Designing a minibinder against aldehyde-activating protein

The target is aldehyde-activating protein, or possibly one domain of it: MADEGGPITLPQTGGCLCGAVRYEITRPPLAAYTCHCTACQRLTGSAFSAAFVIAAEACRFTGGEVQALQRPADSGRVVTRWVCRGCGTWICNGARPGTAAAGSLVVVRAGTLDDTAWLRPTAHFWTRSAQPWVILPEGDARFETQPEDGLAWLRSVAGHPPQGQGPSPG

The starting binder is: GEEVRKEVAELLFRAFGAGPEERKKLIERAVEIAVKSGDKQAMFQTAIFIVENEDDPSLQKIAARLFEQAR

Computed backbone of the complex, before any changes:
Amino acid sequence: MADEGGPITLPQTGGCLCGAVRYEITRPPLAAYTCHCTACQRLTGSAFSAAFVIAAEACRFTGGEVQALQRPADSGRVVTRWVCRGCGTWICNGARPGTAAAGSLVVVRAGTLDDTAWLRPTAHFWTRSAQPWVILPEGDARFETQPEDGLAWLRSVAGHPPQGQGPSPG
Amino acid sequence: GEEVRKEVAELLFRAFGAGPEERKKLIERAVEIAVKSGDKQAMFQTAIFIVENEDDPSLQKIAARLFEQAR
């Protein structure tokens, strides 16, 4: 669940490293989270992926061309990533903004926002494989993927919105 | 409560490794339980599972509703 601490200015904008792909969002995200699975670590070259979820109709590309990269999962699922055709920046996965049916969702890489300071992920997934130096705020939701007592784990972190992570820039 | 979140977590763990037909049934059961219970954490967990693992349009719409209810 995204923490909407103080108001944000809409629209918010973002894009790829080279500037060719641009997007804007016209509503606040439905959720913001991190994923610490080893696939996300490899895909981002980082300790985790930070992402936000938004309704497809609230997100539109305002410039550039994206390319689909698809990878079958072990279960037979196809996982599509939309990347900048020119520089390879991973922008989003899920429904493609601008062409998706109403009611679809887009998952956007949070680091592609022009202003990243207002977005505050409050839930963290695959913490079993998180790099040991990563410190998650107390009170955020944490999900281990194979816990012996997963609901007990959820109880220990659930329902506590983060405090002190106020937004800086508007 | 606790029992609901435990049941949902178990269903989603089973769905992660299941074939397409069984996976969809397990996800839909998790949604039903989460919604009937009103447990926001169960709704959130189920919604995130859907958006990360499923491209089925009907499930995507369900995930959107779960996010709104869990806010």

Every structure and outcome here is computed rather than measured, with each effect reflecting how a predicted interface is rated.

1. Is complex formation with the target favoured or disfavoured by p.Glu2Gln + p.Glu7Ala? Result: neither; predicted formation is about the same. These substitutions remove two negative charges from the binder's first helix. Neither version docks convincingly, so there are no contacts to interpret, and the starting design remains the current lead.

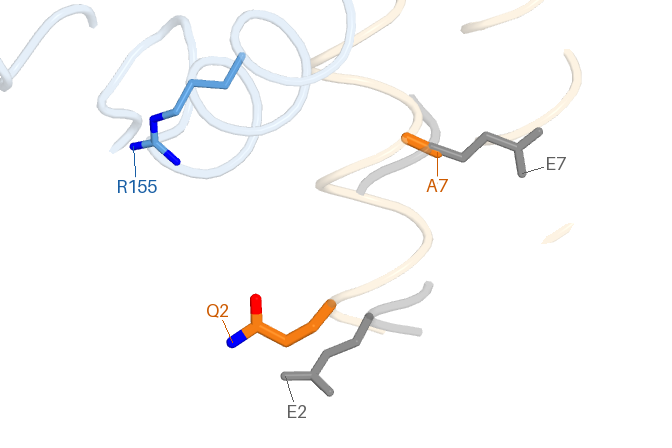
Binder substitutions p.Glu2Gln + p.Glu7Ala, with old side chains in gray, new ones in orange and target Arg155 in blue. Throughout, dashed lines are the polar contacts of just the one model drawn; the discussion ignores those that don't recur across predictions.

2. Does p.Phe16Tyr render the binder less effective at binding the target? Result: no, it is predicted to be about equally effective. Tyrosine adds a hydroxyl to an aromatic ring in helix 1, but the binder's placement stays uncertain. The candidate is set aside.

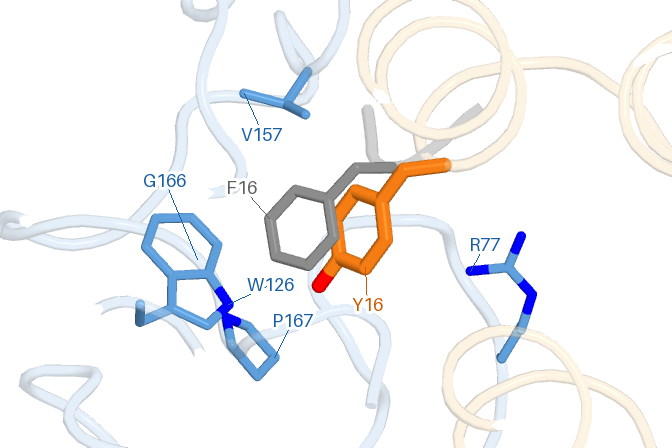
The binder's p.Phe16Tyr, with target Arg77, Trp126, Gly166 and Pro167.

3. Is p.Gln41Tyr likely to be harmful to binding? Result: no, it is predicted to be neutral. An aromatic ring replaces an amide in helix 3 without giving the binder a reliable position on the target, and the current lead stands.

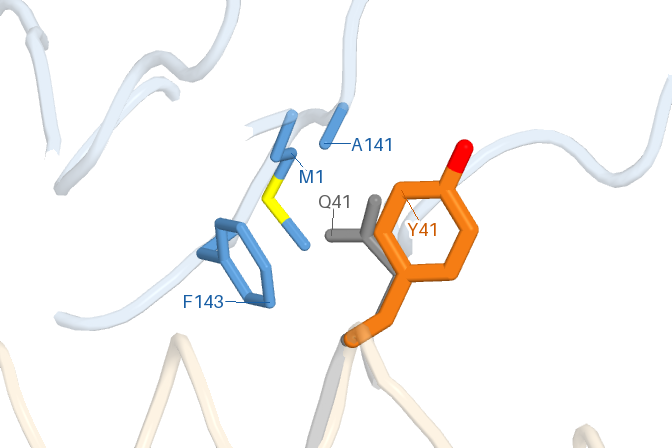
The p.Gln41Tyr site, with the old binder overlaid on the new pose and target Met1, Ala141 and Phe143 drawn.

4. Does p.Lys6Arg favour or disfavour complex formation? Result: neither, according to the prediction. This conservative swap preserves a positive charge in helix 1 and leaves the docking unresolved. The binder keeps Lys6.

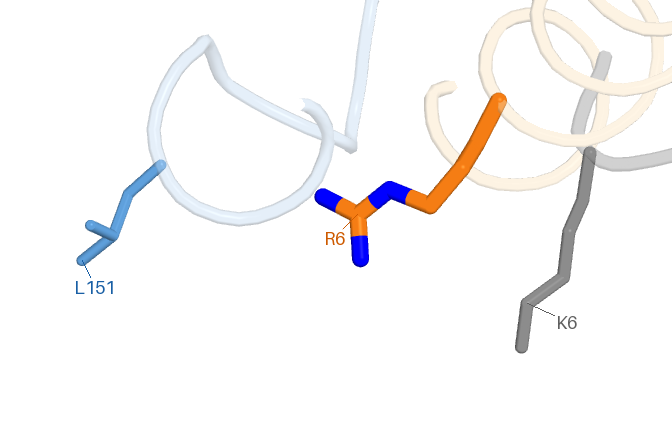
The binder's p.Lys6Arg, with target Leu151.

5. Does p.Glu2Asn make for a less effective binder? Result: no, modelled binding is about the same. Like the earlier glutamine, asparagine puts a neutral amide at binder position 2, and again no dependable arrangement emerges. The starting design is still the current lead.

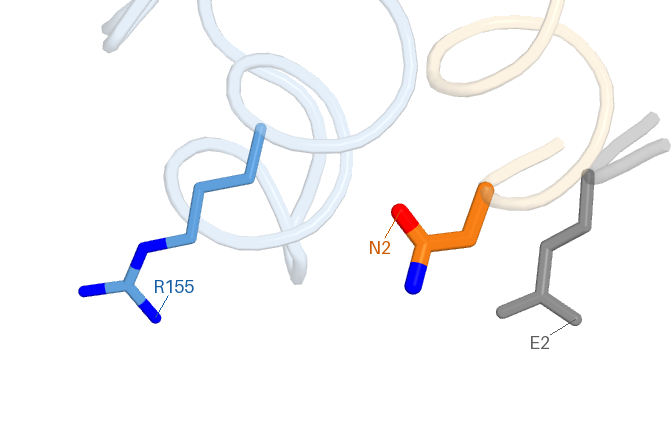
The binder's p.Glu2Asn, with target Arg155.

6. Is p.Gln60His likely to harm binding? Result: no, it is predicted to be highly beneficial. The binder now docks with confidence. His60, in helix 4, rests against target Ser104 and Leu105 and hydrogen-bonds to the Leu105 backbone. Histidine combines a flat ring with polar nitrogens, which plausibly suits this spot where a target loop runs into a strand. This candidate becomes the current lead.

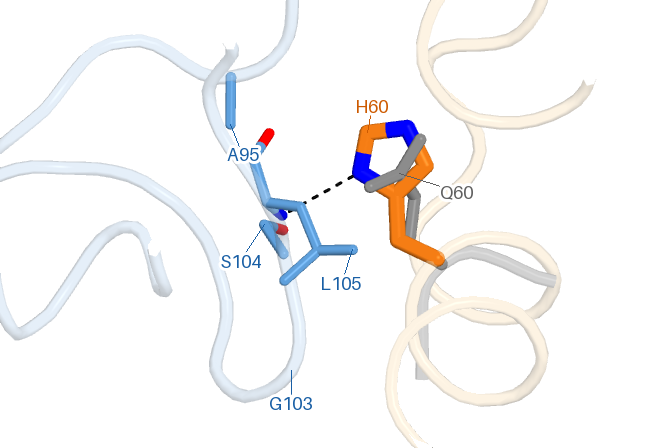
The binder's p.Gln60His, with target Ala95, Gly103, Ser104 and Leu105.

7. Is complex formation favoured or disfavoured by p.Arg71Tyr? Result: disfavoured in the prediction. The binder's last residue only grazes target Leu30, whether it is arginine or tyrosine, so the contacts do not explain the decline. Arg71 stays.

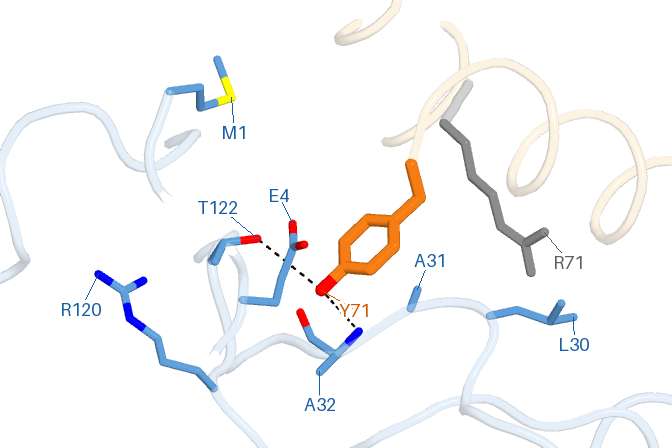
The binder's p.Arg71Tyr, with target residues including Glu4, Leu30 and Ala31.

8. Does p.Glu52Ala render the binder less effective? Result: yes, predicted binding is weaker. Glu52, in helix 3, lies against target Tyr33 and hydrogen-bonds to it. Alanine gives up both interactions and touches target Pro169 instead. A methyl group apparently cannot replace glutamate's reach and polar tip, so Glu52 is retained.

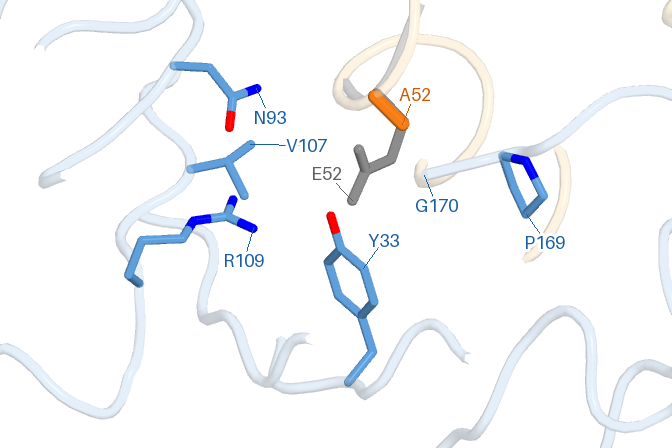
The binder's p.Glu52Ala, with target Tyr33, Arg109 and Pro169.

9. Is p.Phe13Glu likely to be harmful to binding? Result: no, the computed effect is roughly neutral. Phe13, in helix 1, sits against target Leu151 and Leu154, whereas glutamate meets target Gln146. Binder Pro57 also picks up a contact with target Ala101. Either the hydrophobic contacts contribute little or the new ones compensate. The current lead keeps Phe13.

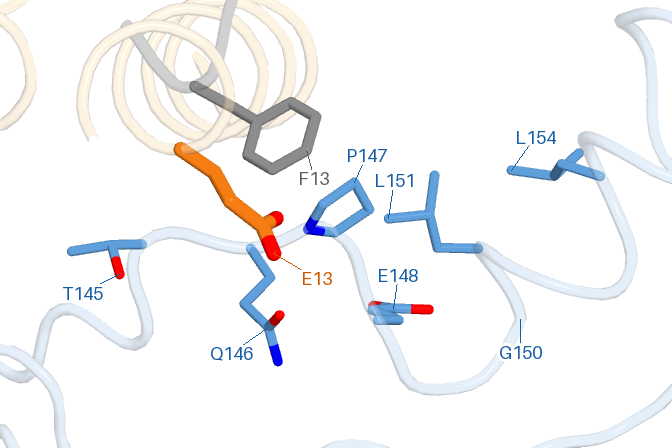
The binder's p.Phe13Glu, with target Gln146, Pro147, Leu151 and Leu154.

10. Does p.Asp55Glu favour or disfavour complex formation? Result: it is predicted to favour it. Asp55, in the loop between binder helices 3 and 4, only brushes target Val78 and Thr80. Glutamate hydrogen-bonds to both the backbone and the side chain of Thr80, probably because its extra methylene carries the same charge farther. Elsewhere, binder Pro57 gains contact with target Ala101, while binder Gln45 loses contact with target Phe125. Glu55 joins His60 in the current lead.

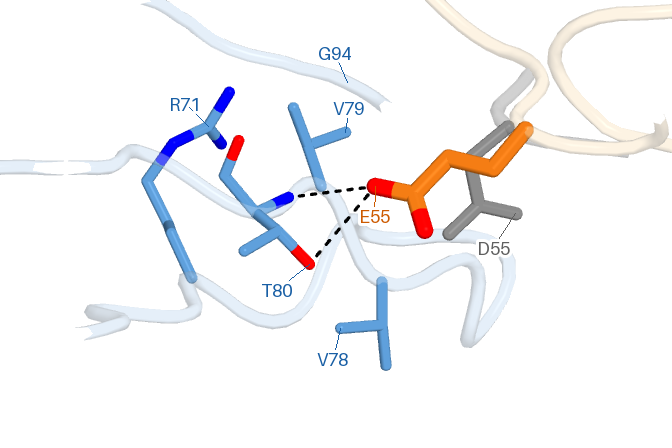
The binder's p.Asp55Glu, with target Val78, Thr80 and Gly94.

11. Does p.Phe16Tyr + p.Pro57Val leave the binder less effective? Result: no, it is predicted to be more effective. Binder Phe16 already leans on target Arg77. Tyrosine keeps that contact, adds hydrogen bonds to Arg77 through its backbone and side chain, and reaches target Gly166 and Pro167, bonding to the Gly166 backbone. In helix 4, Val57 keeps proline's contact with target Ala101 and extends to Gly103. Either substitution could account for the gain, and both are carried forward.

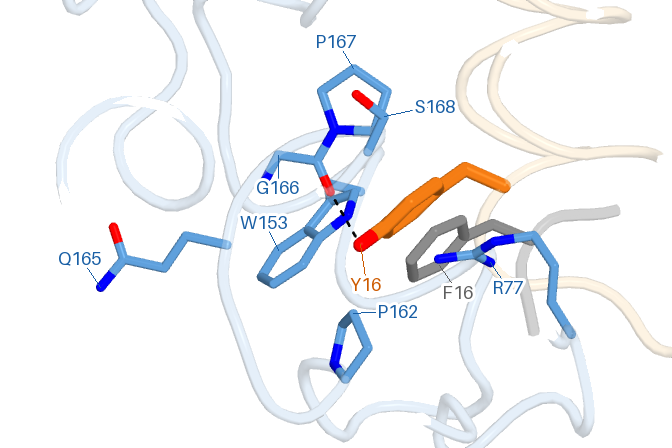
The binder's p.Phe16Tyr, with target Arg77, Gln165, Gly166 and Pro167.

12. Is p.Glu52Pro likely to harm binding? Result: yes, the predicted harm is large. Like alanine, proline trades the interactions with target Tyr33 for a contact with target Pro169. Binder Tyr16 and Asn53 also stop packing against target Arg77, although the Asn53 backbone gains a hydrogen bond to it, and binder Gln41 parts from target Phe143. Proline lacks a backbone amide hydrogen and may distort helix 3, which would explain these wider losses. Glu52 stays.

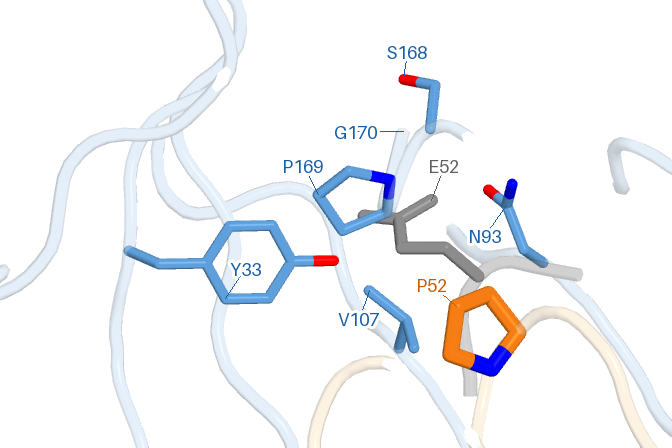
The binder's p.Glu52Pro, with target Tyr33, Ser168 and Pro169.

13. Is complex formation favoured or disfavoured by p.Ala63Val? Result: strongly disfavoured in the prediction. Ala63, in helix 4, scarcely reaches target Leu105. Valine makes fuller contact, but neighbouring binder Ala64 loses its own contact with that leucine. The branched side chain may wedge the helix away from a close fit, and the candidate is dropped.

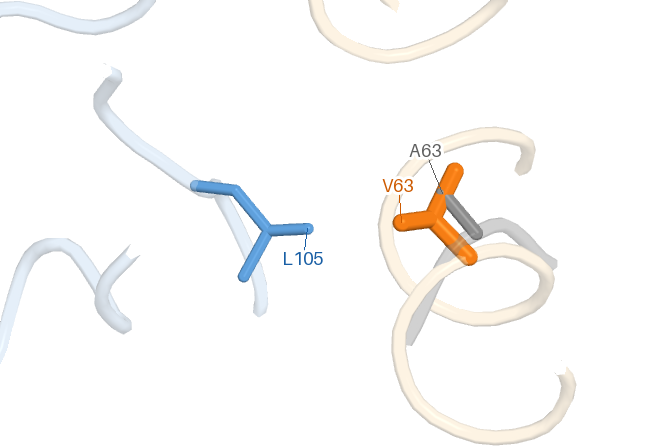
The binder's p.Ala63Val, with target Leu105.

14. Does p.Asn53Asp render the binder less effective? Result: yes, it is predicted to be far less effective. Asn53, in helix 3, nestles against target Arg77 and hydrogen-bonds to it. Aspartate might seem a natural partner for arginine, yet only its backbone bonds to Arg77. Packing is also lost between binder Tyr16 and Arg77, and between binder Glu55 and target Gly94. Another negative charge near binder Glu52 and Glu55 may unsettle the local geometry. Asn53 is kept.

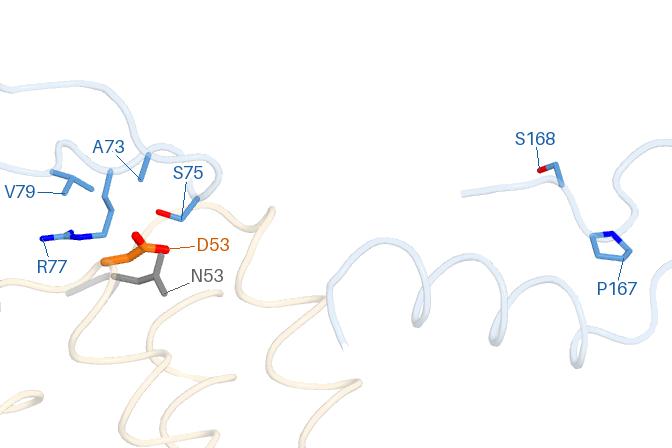
The binder's p.Asn53Asp, with target Ser75, Arg77 and Pro167.

15. Is p.Tyr16Leu likely to be harmful to binding? Result: no, it is expected to be about neutral. Leucine forfeits tyrosine's hydrogen bonds and only skims target Ser75 and Arg77. Binder Arg23 gains a hydrogen bond to Ser75, while binder Phe13 loses contact with target Pro147. Tyrosine's interactions therefore look replaceable. That hints at a role for Val57 in the earlier paired gain, though it does not isolate one. The current lead keeps Tyr16.

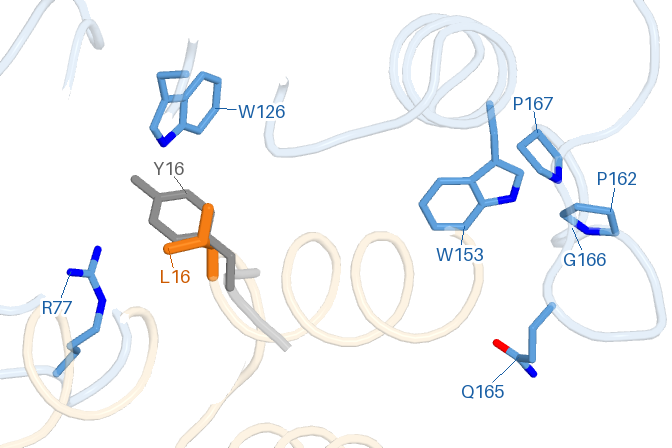
The binder's p.Tyr16Leu, with target Arg77, Gly166 and Pro167.

16. Does p.His60Phe favour or disfavour complex formation? Result: it is predicted to disfavour it strongly. Phenylalanine still lies against target Ser104 and Leu105, but its ring cannot make histidine's hydrogen bond to the Leu105 backbone. A new contact between binder Tyr16 and target Pro147 does not make up the difference. Since polar glutamine also fares poorly here, the site seems to need histidine's combination of shape and hydrogen bonding. His60 stays.

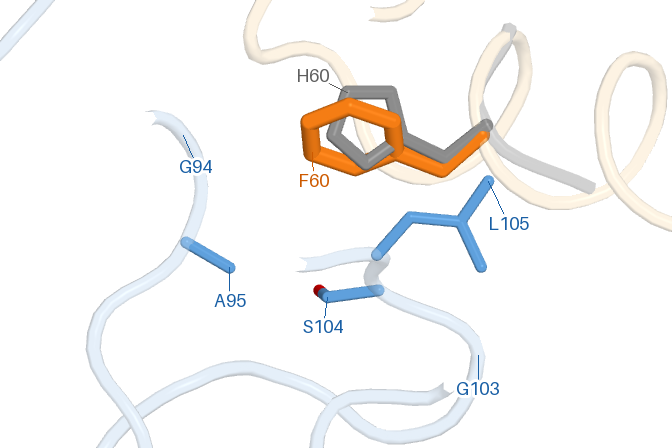
The binder's p.His60Phe, with target Gly103, Ser104 and Leu105.

17. Does p.Ile48Val make the binder less effective? Result: no, modelled binding improves. Valine preserves isoleucine's contacts from helix 3 to target Tyr33 and Phe125, and adds one with target Pro167. Being one carbon smaller, it may let the loop bearing Pro167 settle closer while still offering the aromatic rings a hydrophobic partner. The substitution is carried forward.

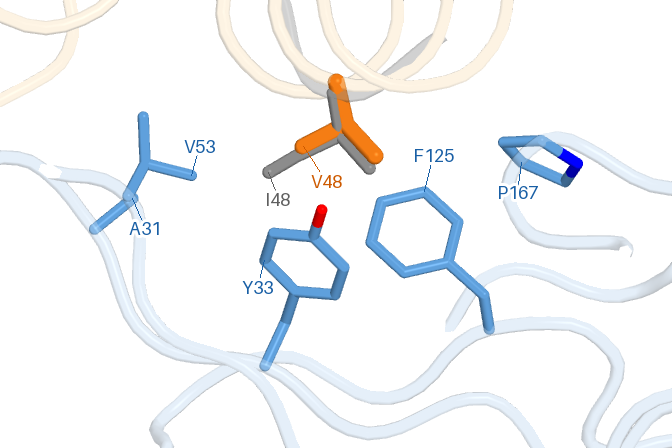
The binder's p.Ile48Val, with target Tyr33, Phe125 and Pro167.

The best design overall carries p.Phe16Tyr + p.Ile48Val + p.Asp55Glu + p.Pro57Val + p.Gln60His. Its predicted binding is far better than that of the starting design, and its interface is modelled with confidence.

Its sequence is: GEEVRKEVAELLFRAYGAGPEERKKLIERAVEIAVKSGDKQAMFQTAVFIVENEEDVSLHKIAARLFEQAR

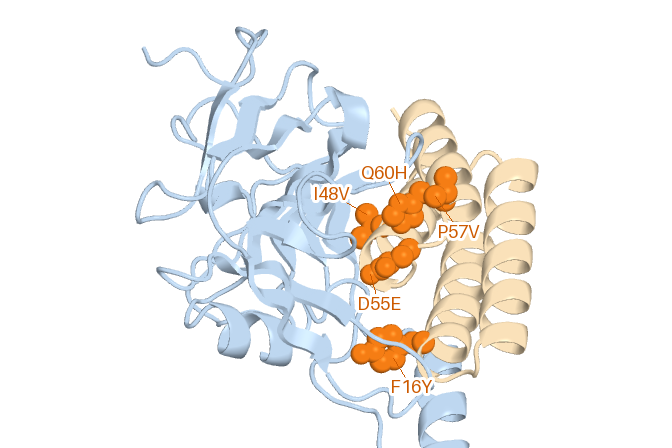
The whole final complex, with the target in pale blue, the binder in pale orange and the side chains that differ from the start as orange spheres.

What does this target want from a binder? Most clearly, the predictions favour histidine at binder position 60, where it can both pack against target Leu105 and bond to its backbone. Nearby, they favour a small alanine at position 63, which appears to leave room for binder Ala64 to meet the same leucine.

In helix 3, the predictions favour a compact hydrophobic valine at 48 against target Tyr33, Phe125 and Pro167, a glutamate at 52 to hydrogen-bond with Tyr33, and a neutral asparagine at 53 to engage target Arg77. Binder Phe44, Val51 and Phe67 cover further hydrophobic surface, including target Ala31, Val53, Leu105 and Phe143, although no candidate tests their contribution.

At binder position 55, glutamate is favoured over the shorter aspartate, though in the final model it rests on target Gly94 and no longer bonds to Thr80. Binder Tyr16 and Val57 are favoured as a pair, with leucine doing about as well at 16, and position 13 tolerates either phenylalanine or glutamate.

The predictions argue most strongly against proline at binder position 52, aspartate at 53, phenylalanine at 60 and valine at 63, and also against alanine at 52 and tyrosine at 71. They favour keeping the hydrogen bonds made by Glu52, Asn53 and His60, with neighbours small enough to preserve a close fit.